Q: The target is Bardet-Biedl syndrome 4: YIRKDYETCKAIIKEQLHETQGMCEYAVYVQALIMRLEGKIQHSLELFQSCAILNPQSSDNLKQVARSLFLLGKHKAAIEVYNEAARLNQKDWEISHNLGVCYIYTKDFRSVSAASAQ
The starting nanobody, numbered sequentially, is: EVQLVESGGGLVQPGGSLRLSCAASGSIFSVFDMAWYRQAPGKGRELVAGIYMGGTTNYADSVKGRFTISRDNAKNTLYLQMNSLRPEDTAVYYCAFVIETYGSRLDAAYWGQGTLVTVSS

Co-folded model of the target and the binder:
């Protein structure tokens, strides 16, 4: 059921069709969560990136992209995406916490202090 | 709404230079690896140059040493500096959001409209 909706949404995204984007975003988002729970982190990243195309104003989509990037060890890229997510939703404490974790892994102590102050 | 808008194409003589730009949607520019593709008449699209979110680049063998890909996240802009242009570089050039796949192959997830580059005497 969800997998059928996902395959249809994937085709719509590849052809850059926008006809059912709201329903596609939800189906792709759920599938991305499932893939990440199953340990398929690269697939989850691809799906959350598709969500970001469907809804570029969602800080939650960007948080999920950054989360999957972090789990893949791509910490500098995750920081860039978390910073963009923070611009979309400045009151989200999870973003500040996750930025702090990313800076620790990149050993950027000055940035860790700034993230913690928030 | 996602937007990728290429510019900087045109007519240039062999040996000349052009700089292509691609303006992208600001909120998601940093979310993707990016690439330039091109499509010559009667041929399929081919990867010209890619740039990963971490800044690593790759190039098609046919353009190595002549083309330089770069990105400016602060300006939400992707660039392609094309030097020592040849008639075989004539094509429509596309900016793309791409996703890294197995074997470091980049797959385009979203395309721009393209900009025509013609290299002719």
């Amino acid at each position: 059921y969800i997998r059928k909706d996902y395959e249809t949404c994937k085709a719509i995204i590849k052809e850059q069709l926008h006809e059912t984007q709201g329903m596609c975003e939800y189906a792709v988002y759920v599938q991305a969560l499932i893939m990440r729970l199953e340990g398929k982190i690269q697939h989850s990243l691809e799906l959350f990136q598709s969500c970001a195309i469907l809804n570029p104003q969602s800080s939650d989509n960007l948080k999920q992209v950054a989360r999957s990037l972090f789990l893949l060890g791509k910490h500098k890229a995750a920081i860039e995406v978390y910073n963009e997510a923070a611009r979309l939703n400045q009151k989200d404490w999870e973003i500040s916490h996750n930025l702090g974790v990313c800076y620790i892994y990149t050993k950027d102590f000055r940035s860790v202090s700034a993230a913690s102050a928030q | 709404e996602v937007q990728l808008v290429e510019s900087g194409g045109g007519l240039v003589q062999p040996g000349g230079s052009l700089r292509l730009s691609c303006a992208a949607s600001g909120s998601i520019f940093s979310v993707f690896d990016m690439a330039w593709y091109r499509q010559a008449p009667g041929k399929g699209r081919e990867l010209v140059a890619g740039i990963y979110m971490g800044g690593t680049t790759n190039y098609a063998d046919s353009v190595k040493g002549r083309f330089t890909i770069s990105r400016d996240n602060a300006k939400n802009t992707l660039y392609l500096q094309m030097n020592s242009l040849r008639p075989e570089d004539t094509a429509v050039y596309y900016c793309a959001f791409v996703i890294e796949t197995y074997g470091s192959r980049l797959d385009a997830a979203y395309w721009g409209q393209g900009t025509l580059v013609t290299v002719s005497s």

A: All structures and outcomes here are computed, not measured.

Q: The binder's Val31, in CDR1, hydrogen-bonds through its backbone to target Gln49 and packs against Val65 and Val81. Its Tyr110, in CDR3, touches target Gln16 and Ile53. How do phenylalanine in place of Val31 and histidine in place of Tyr110 affect binding?

A: They likely impair it. No reliable pose emerges, perhaps because phenylalanine crowds the target helices.

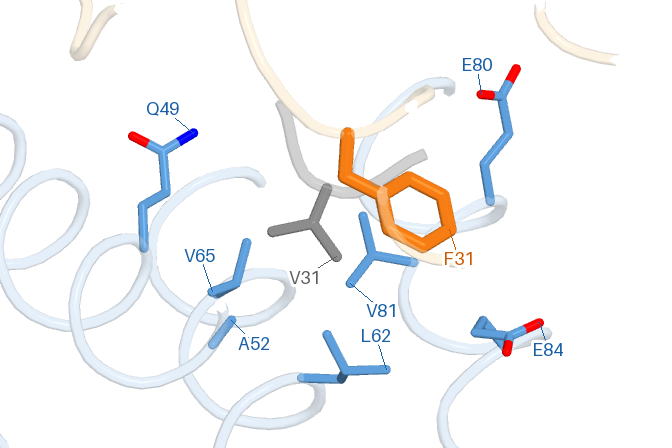
Phenylalanine (orange) replaces binder Val31 (gray) near target Gln49, Val65 and Val81 (blue). Here and below, any dashes link polar atoms that lie close in one sampled model; only those that persist from model to model count as bonds in the text.

Q: Binder Ser30 grazes target Glu80, Val81 and Glu84. Would glycine there and isoleucine in place of Val31 make a poorer binder?

A: Yes, a poorer one is predicted, with no dependable pose. Position 31 may lack room, though glycine could also loosen the loop.

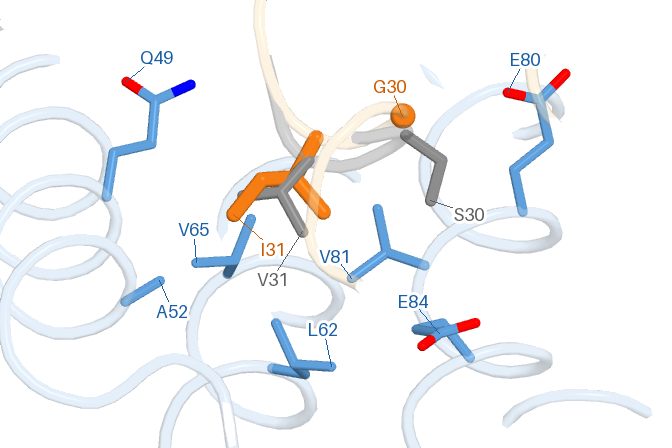
Binder Gly30 and Ile31 near target Val65, Val81 and Glu84.

Q: In CDR3, Ser104 and Asp107 make no steady contact, and Ala109 brushes target Ile13 and Ile53. Rate glycine, glutamate and leucine in their respective places for affinity.

A: Null, most likely, so the parent stays. Only Leu109 reaches the target, skimming Gln49 and Ser50.

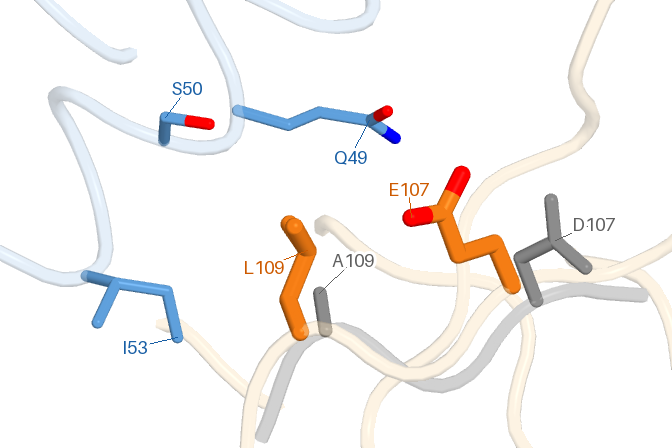
Binder Glu107 and Leu109 with target Gln49, Ser50 and Ile53.

Q: Binder Ser27 hydrogen-bonds to the backbone of target Pro56. Predict the effect of arginine in place of Ser27, valine in place of Ser30 and leucine in place of Ala109.

A: Complex formation is predicted to be favoured, making this the parent. Arg27 forms a salt bridge with target Glu84 and touches Leu88 and the like-charged Arg87. Val30 packs against Glu80, Val81 and Glu84, and Leu109 against Ile13, Ser50 and Ile53. Added nonpolar contact may help, but no swap is isolated.

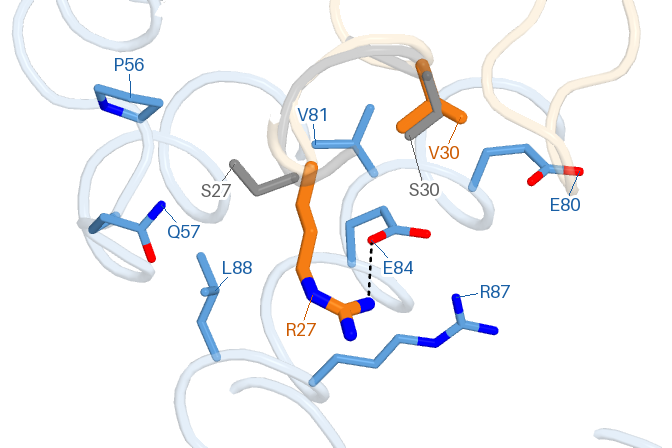
Binder Arg27 and Val30 near target Val81, Glu84 and Leu88.

Q: Val31 now also touches target Leu62. Estimate the effect of alanine in place of Val31, with glycine in place of the noncontacting Ser104.

A: They likely improve binding, and both are carried forward. Ala31 keeps the Gln49 bond and Val81 contact, while binder Ile28 reaches target Leu62. Gly104 touches nothing, so the smaller alanine plausibly lets CDR1 seat better.

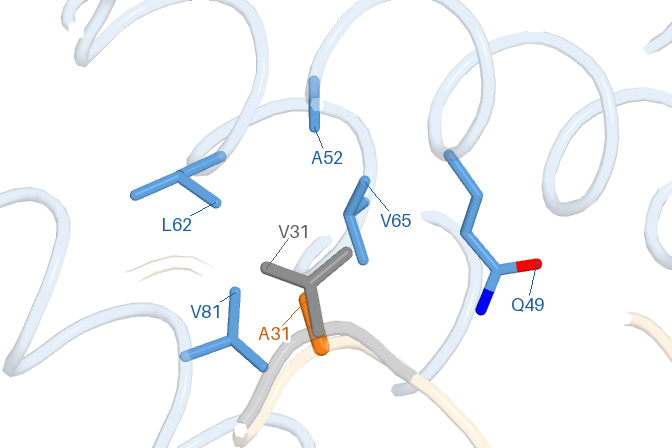
Binder Ala31 near target Gln49, Leu62 and Val81.

Q: Binder Phe32 rests on target Gln49, Ala52 and Ile53. Suppose isoleucine replaces it, with tryptophan in place of Val30 beside target Val81. Is the binder poorer?

A: Yes, far poorer in the prediction, with no credible pose. Excess bulk at 30 or the lost ring at 32 could be responsible.

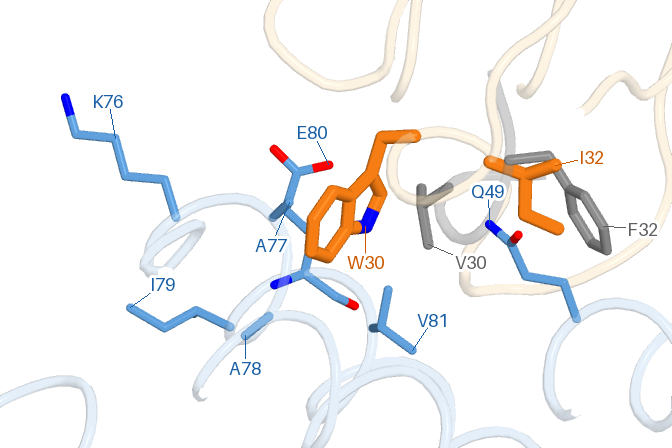
Binder Trp30 and Ile32, laid onto the parent's pose, near target Gln49, Glu80 and Val81.

Q: In the parent, Glu100 only brushes target Gln42 and Glu46. Rate tyrosine in its place, with histidine in place of Val30.

A: Strongly negative, most likely. Tyr100 adds no real contact, His30 packs only against target Glu84, and Ile28 loses Leu62. Giving up Val81 may be costly, though a change in loop seating could matter more.

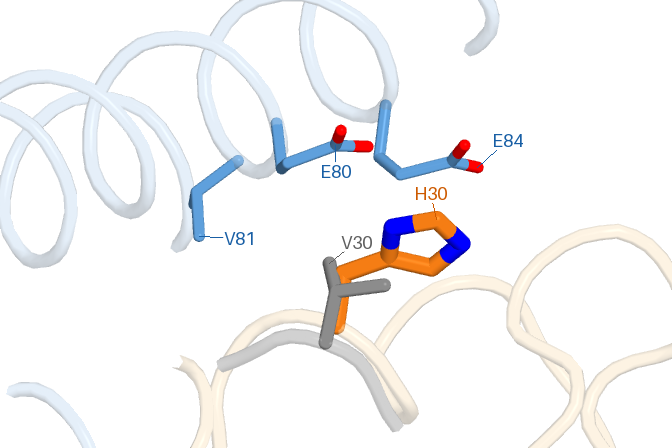
Binder His30 near target Glu80, Val81 and Glu84.

Q: Binder Ile99 lies against target Glu46 and Gln49. Predict the outcome of valine in its place, threonine in place of Phe32 and leucine in place of Glu100.

A: Complex formation is predicted to be heavily disfavoured, and the pose is uncertain. Shrinking two side chains that cover the same helix probably removes useful packing.

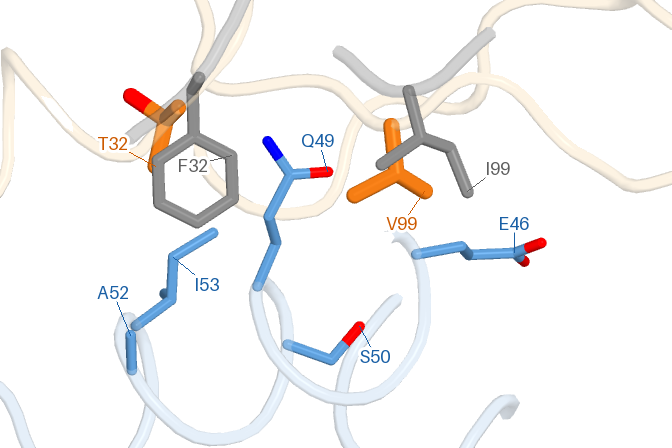
Binder Thr32 and Val99 near target Glu46, Gln49 and Ile53.

Q: Phe32 and Tyr110 both touch target Ile53. What about histidine in place of Phe32 and threonine in place of Tyr110?

A: They likely impair binding. His32 bonds to the backbone of target Gln49 and retains Ile53, and binder Asp107 pairs with target Lys10. But Thr110 hardly reaches Ile53, and binder Trp111 loses its backbone bond to Gln16. The polar gains apparently cannot replace the lost aromatic packing.

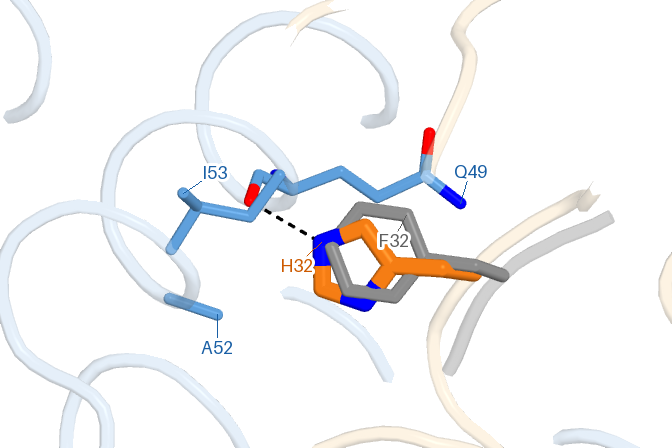
Binder His32 near target Gln49, Ala52 and Ile53.

Q: Ala31 sits against target Val81, and Leu109 against Ile13, Ser50 and Ile53. Would tyrosine in place of Ala31 and isoleucine in place of Leu109 weaken the binder?

A: Yes, it is expected to be much weaker, with no trustworthy pose. Crowding at 31 again seems plausible, though Ile109 may contribute.

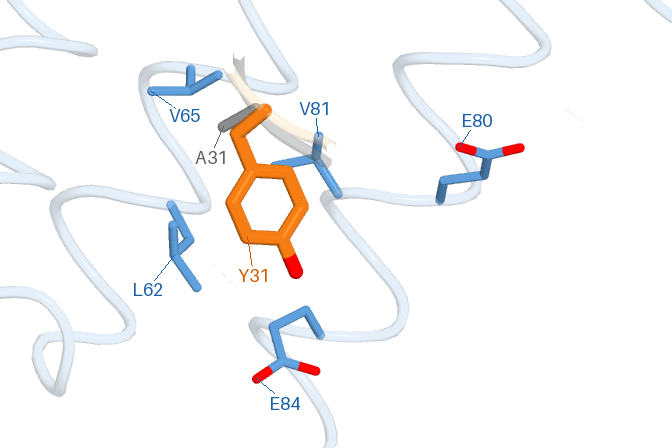
Binder Tyr31 near target Leu62, Val65 and Val81.

Q: Rate aspartate in place of Val30, which touches target Glu80, Val81 and Glu84, with leucine in place of Ile99.

A: Very negative, most likely. Asp30 loses Val81 and sits near both glutamates, which should repel it. Leu99 also loses target Glu46.

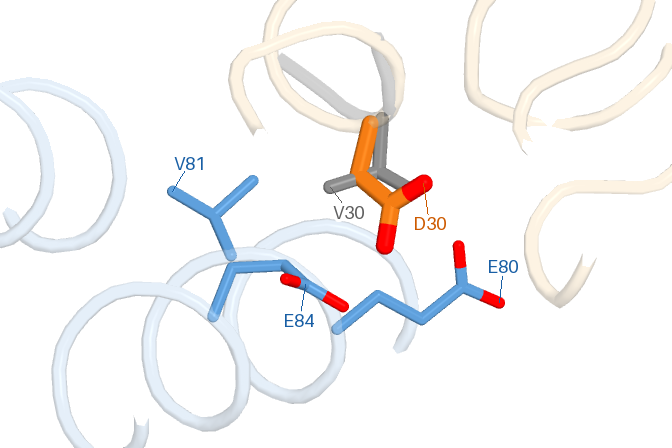
Binder Asp30 near target Glu80, Val81 and Glu84.

Q: Predict the outcome of proline in place of Val30 and tryptophan in place of Tyr110, which touches target Gln16 and Ile53.

A: They are predicted to leave complex formation about unchanged, so neither is kept. Trp110 adds target His18, while Pro30 retains only Glu84. These effects may cancel, but losing Val81 evidently need not be ruinous.

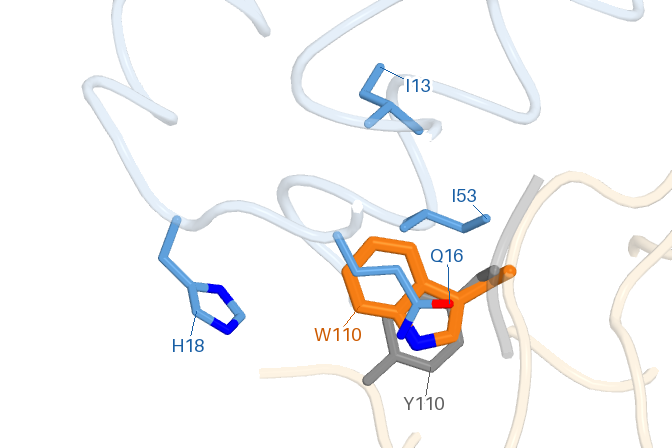
Binder Trp110 near target Gln16, His18 and Ile53.

Q: Estimate the effect of that same tryptophan with threonine in place of Ala31, beside target Val81.

A: It likely impairs binding. Thr31 adds target Leu62 and Val65, but Ile28 loses Leu62 and Leu109 loses Ser50. Since Trp110 was tolerated before, the branched threonine is the likelier cause, perhaps displacing its neighbours.

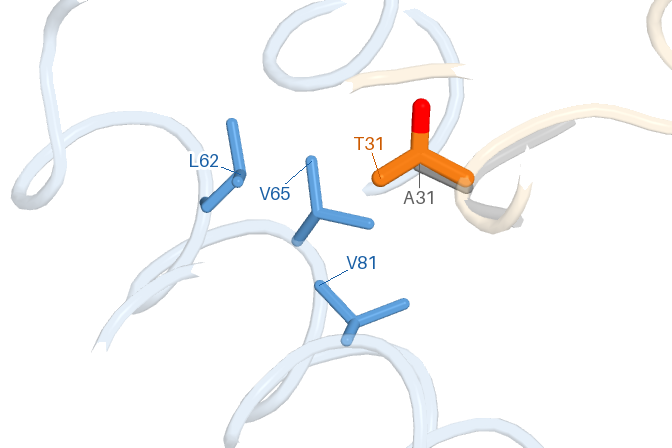
Binder Thr31 near target Leu62, Val65 and Val81.

Q: Binder Phe97, in CDR3, touches target Ile53. Would leucine there and glycine in place of Ala31 give a poorer binder?

A: Yes, a far poorer one is predicted. Leu97 still touches Ile53, while Gly31 keeps the Gln49 bond but loses Val81. Alanine's methyl may fill a small gap and steady the loop, although the lost ring could also matter.

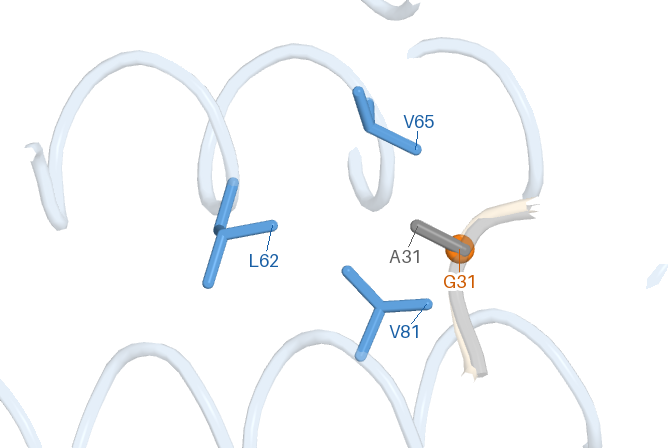
Binder Gly31 near target Leu62, Val65 and Val81.

Q: In this parent, Arg27 packs only against target Leu88, and Thr101 grazes Glu46. Rate tyrosine in place of Arg27 and histidine in place of Thr101.

A: Null, most likely, and the parent stands. Tyr27 adds target Gln57 and Arg87, while His101 scarcely meets Glu46. The extra contacts bring no evident benefit.

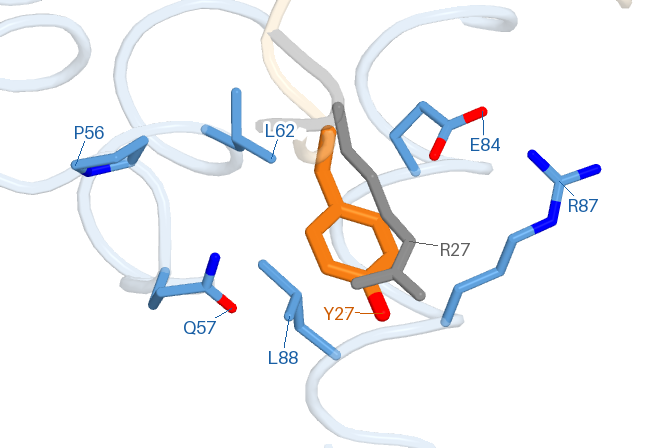
Binder Tyr27 near target Gln57, Arg87 and Leu88.

Q: At those same positions, predict the outcome of serine in place of Arg27 and arginine in place of Thr101.

A: Complex formation is predicted to be favoured, giving a new parent. Ser27 regains the bond to target Pro56, and Arg101 forms a salt bridge with Glu46. Together these may outweigh lost packing at binder Ile28, Phe97 and Leu109.

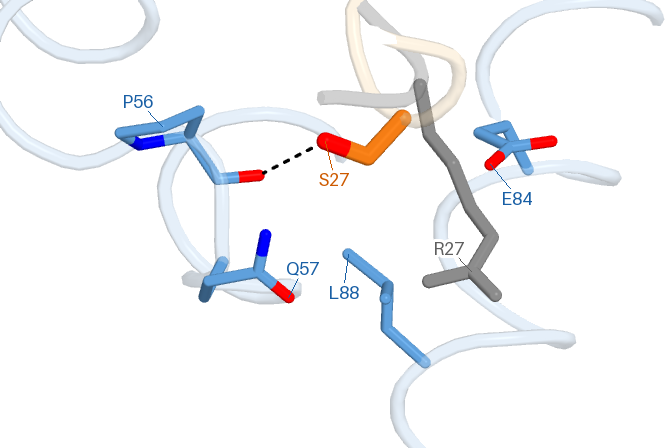
Binder Ser27 near target Pro56 and Leu88.

Q: Met53, in CDR2, touches target Leu69 and Ala77, while binder Ala108 has no steady contact. Estimate the effect of leucine in place of Met53 and proline in place of Ala108.

A: They likely maintain binding, and neither is adopted. Leu53 keeps only Leu69, and Pro108 brushes target Lys14. Either nonpolar side chain seems adequate at 53.

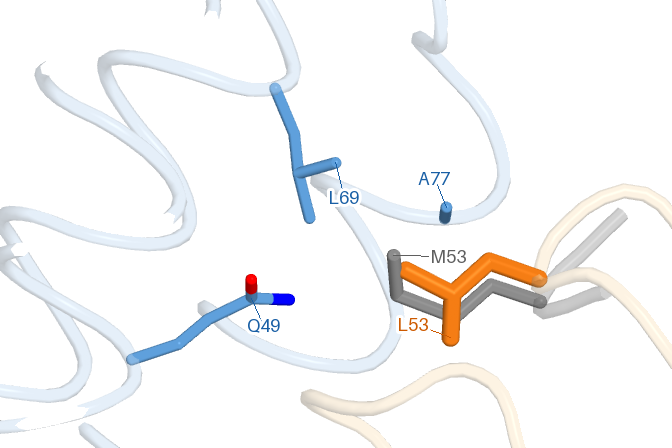
Binder Leu53 near target Leu69 and Ala77.

Q: Which design is best overall?

A: The one that adds Val30, Ala31, Arg101, Gly104 and Leu109 to the start. It is predicted to bind far better, with moderate confidence in its interface: EVQLVESGGGLVQPGGSLRLSCAASGSIFVAFDMAWYRQAPGKGRELVAGIYMGGTTNYADSVKGRFTISRDNAKNTLYLQMNSLRPEDTAVYYCAFVIERYGGRLDALYWGQGTLVTVSS

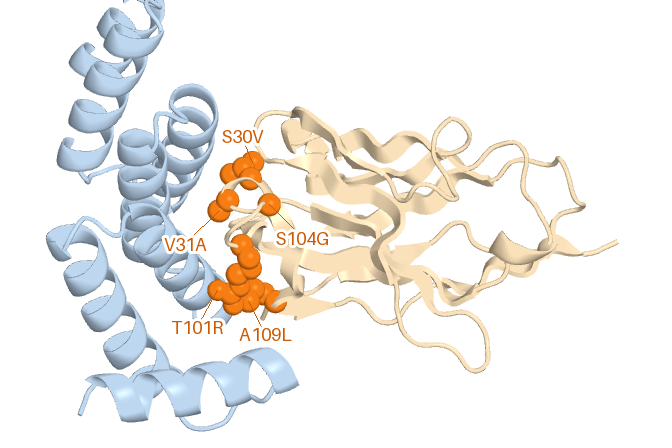
The final complex, target pale blue and binder pale orange, with side chains that differ from the start as orange spheres.

Q: What does this target want from a binder?

A: The predictions favour nonpolar cover for target Ile53, supplied by binder Val2, Ile28, Phe32, Leu109 and Tyr110, with aromatic rings at 32 and 110. They favour alanine at 31, its backbone bonded to target Gln49, and a compact nonpolar residue at 30 near Val81. Binder Ser27 suits the backbone of target Pro56, Ile99 and a positive Arg101 suit Glu46, and methionine or leucine at 53 suits Leu69.

Most swaps come in combinations, so individual credit is uncertain. Still, the predictions argue against anything larger or smaller than alanine at 31, bulky rings or negative charge at 30, and giving up Phe32 or Ile99.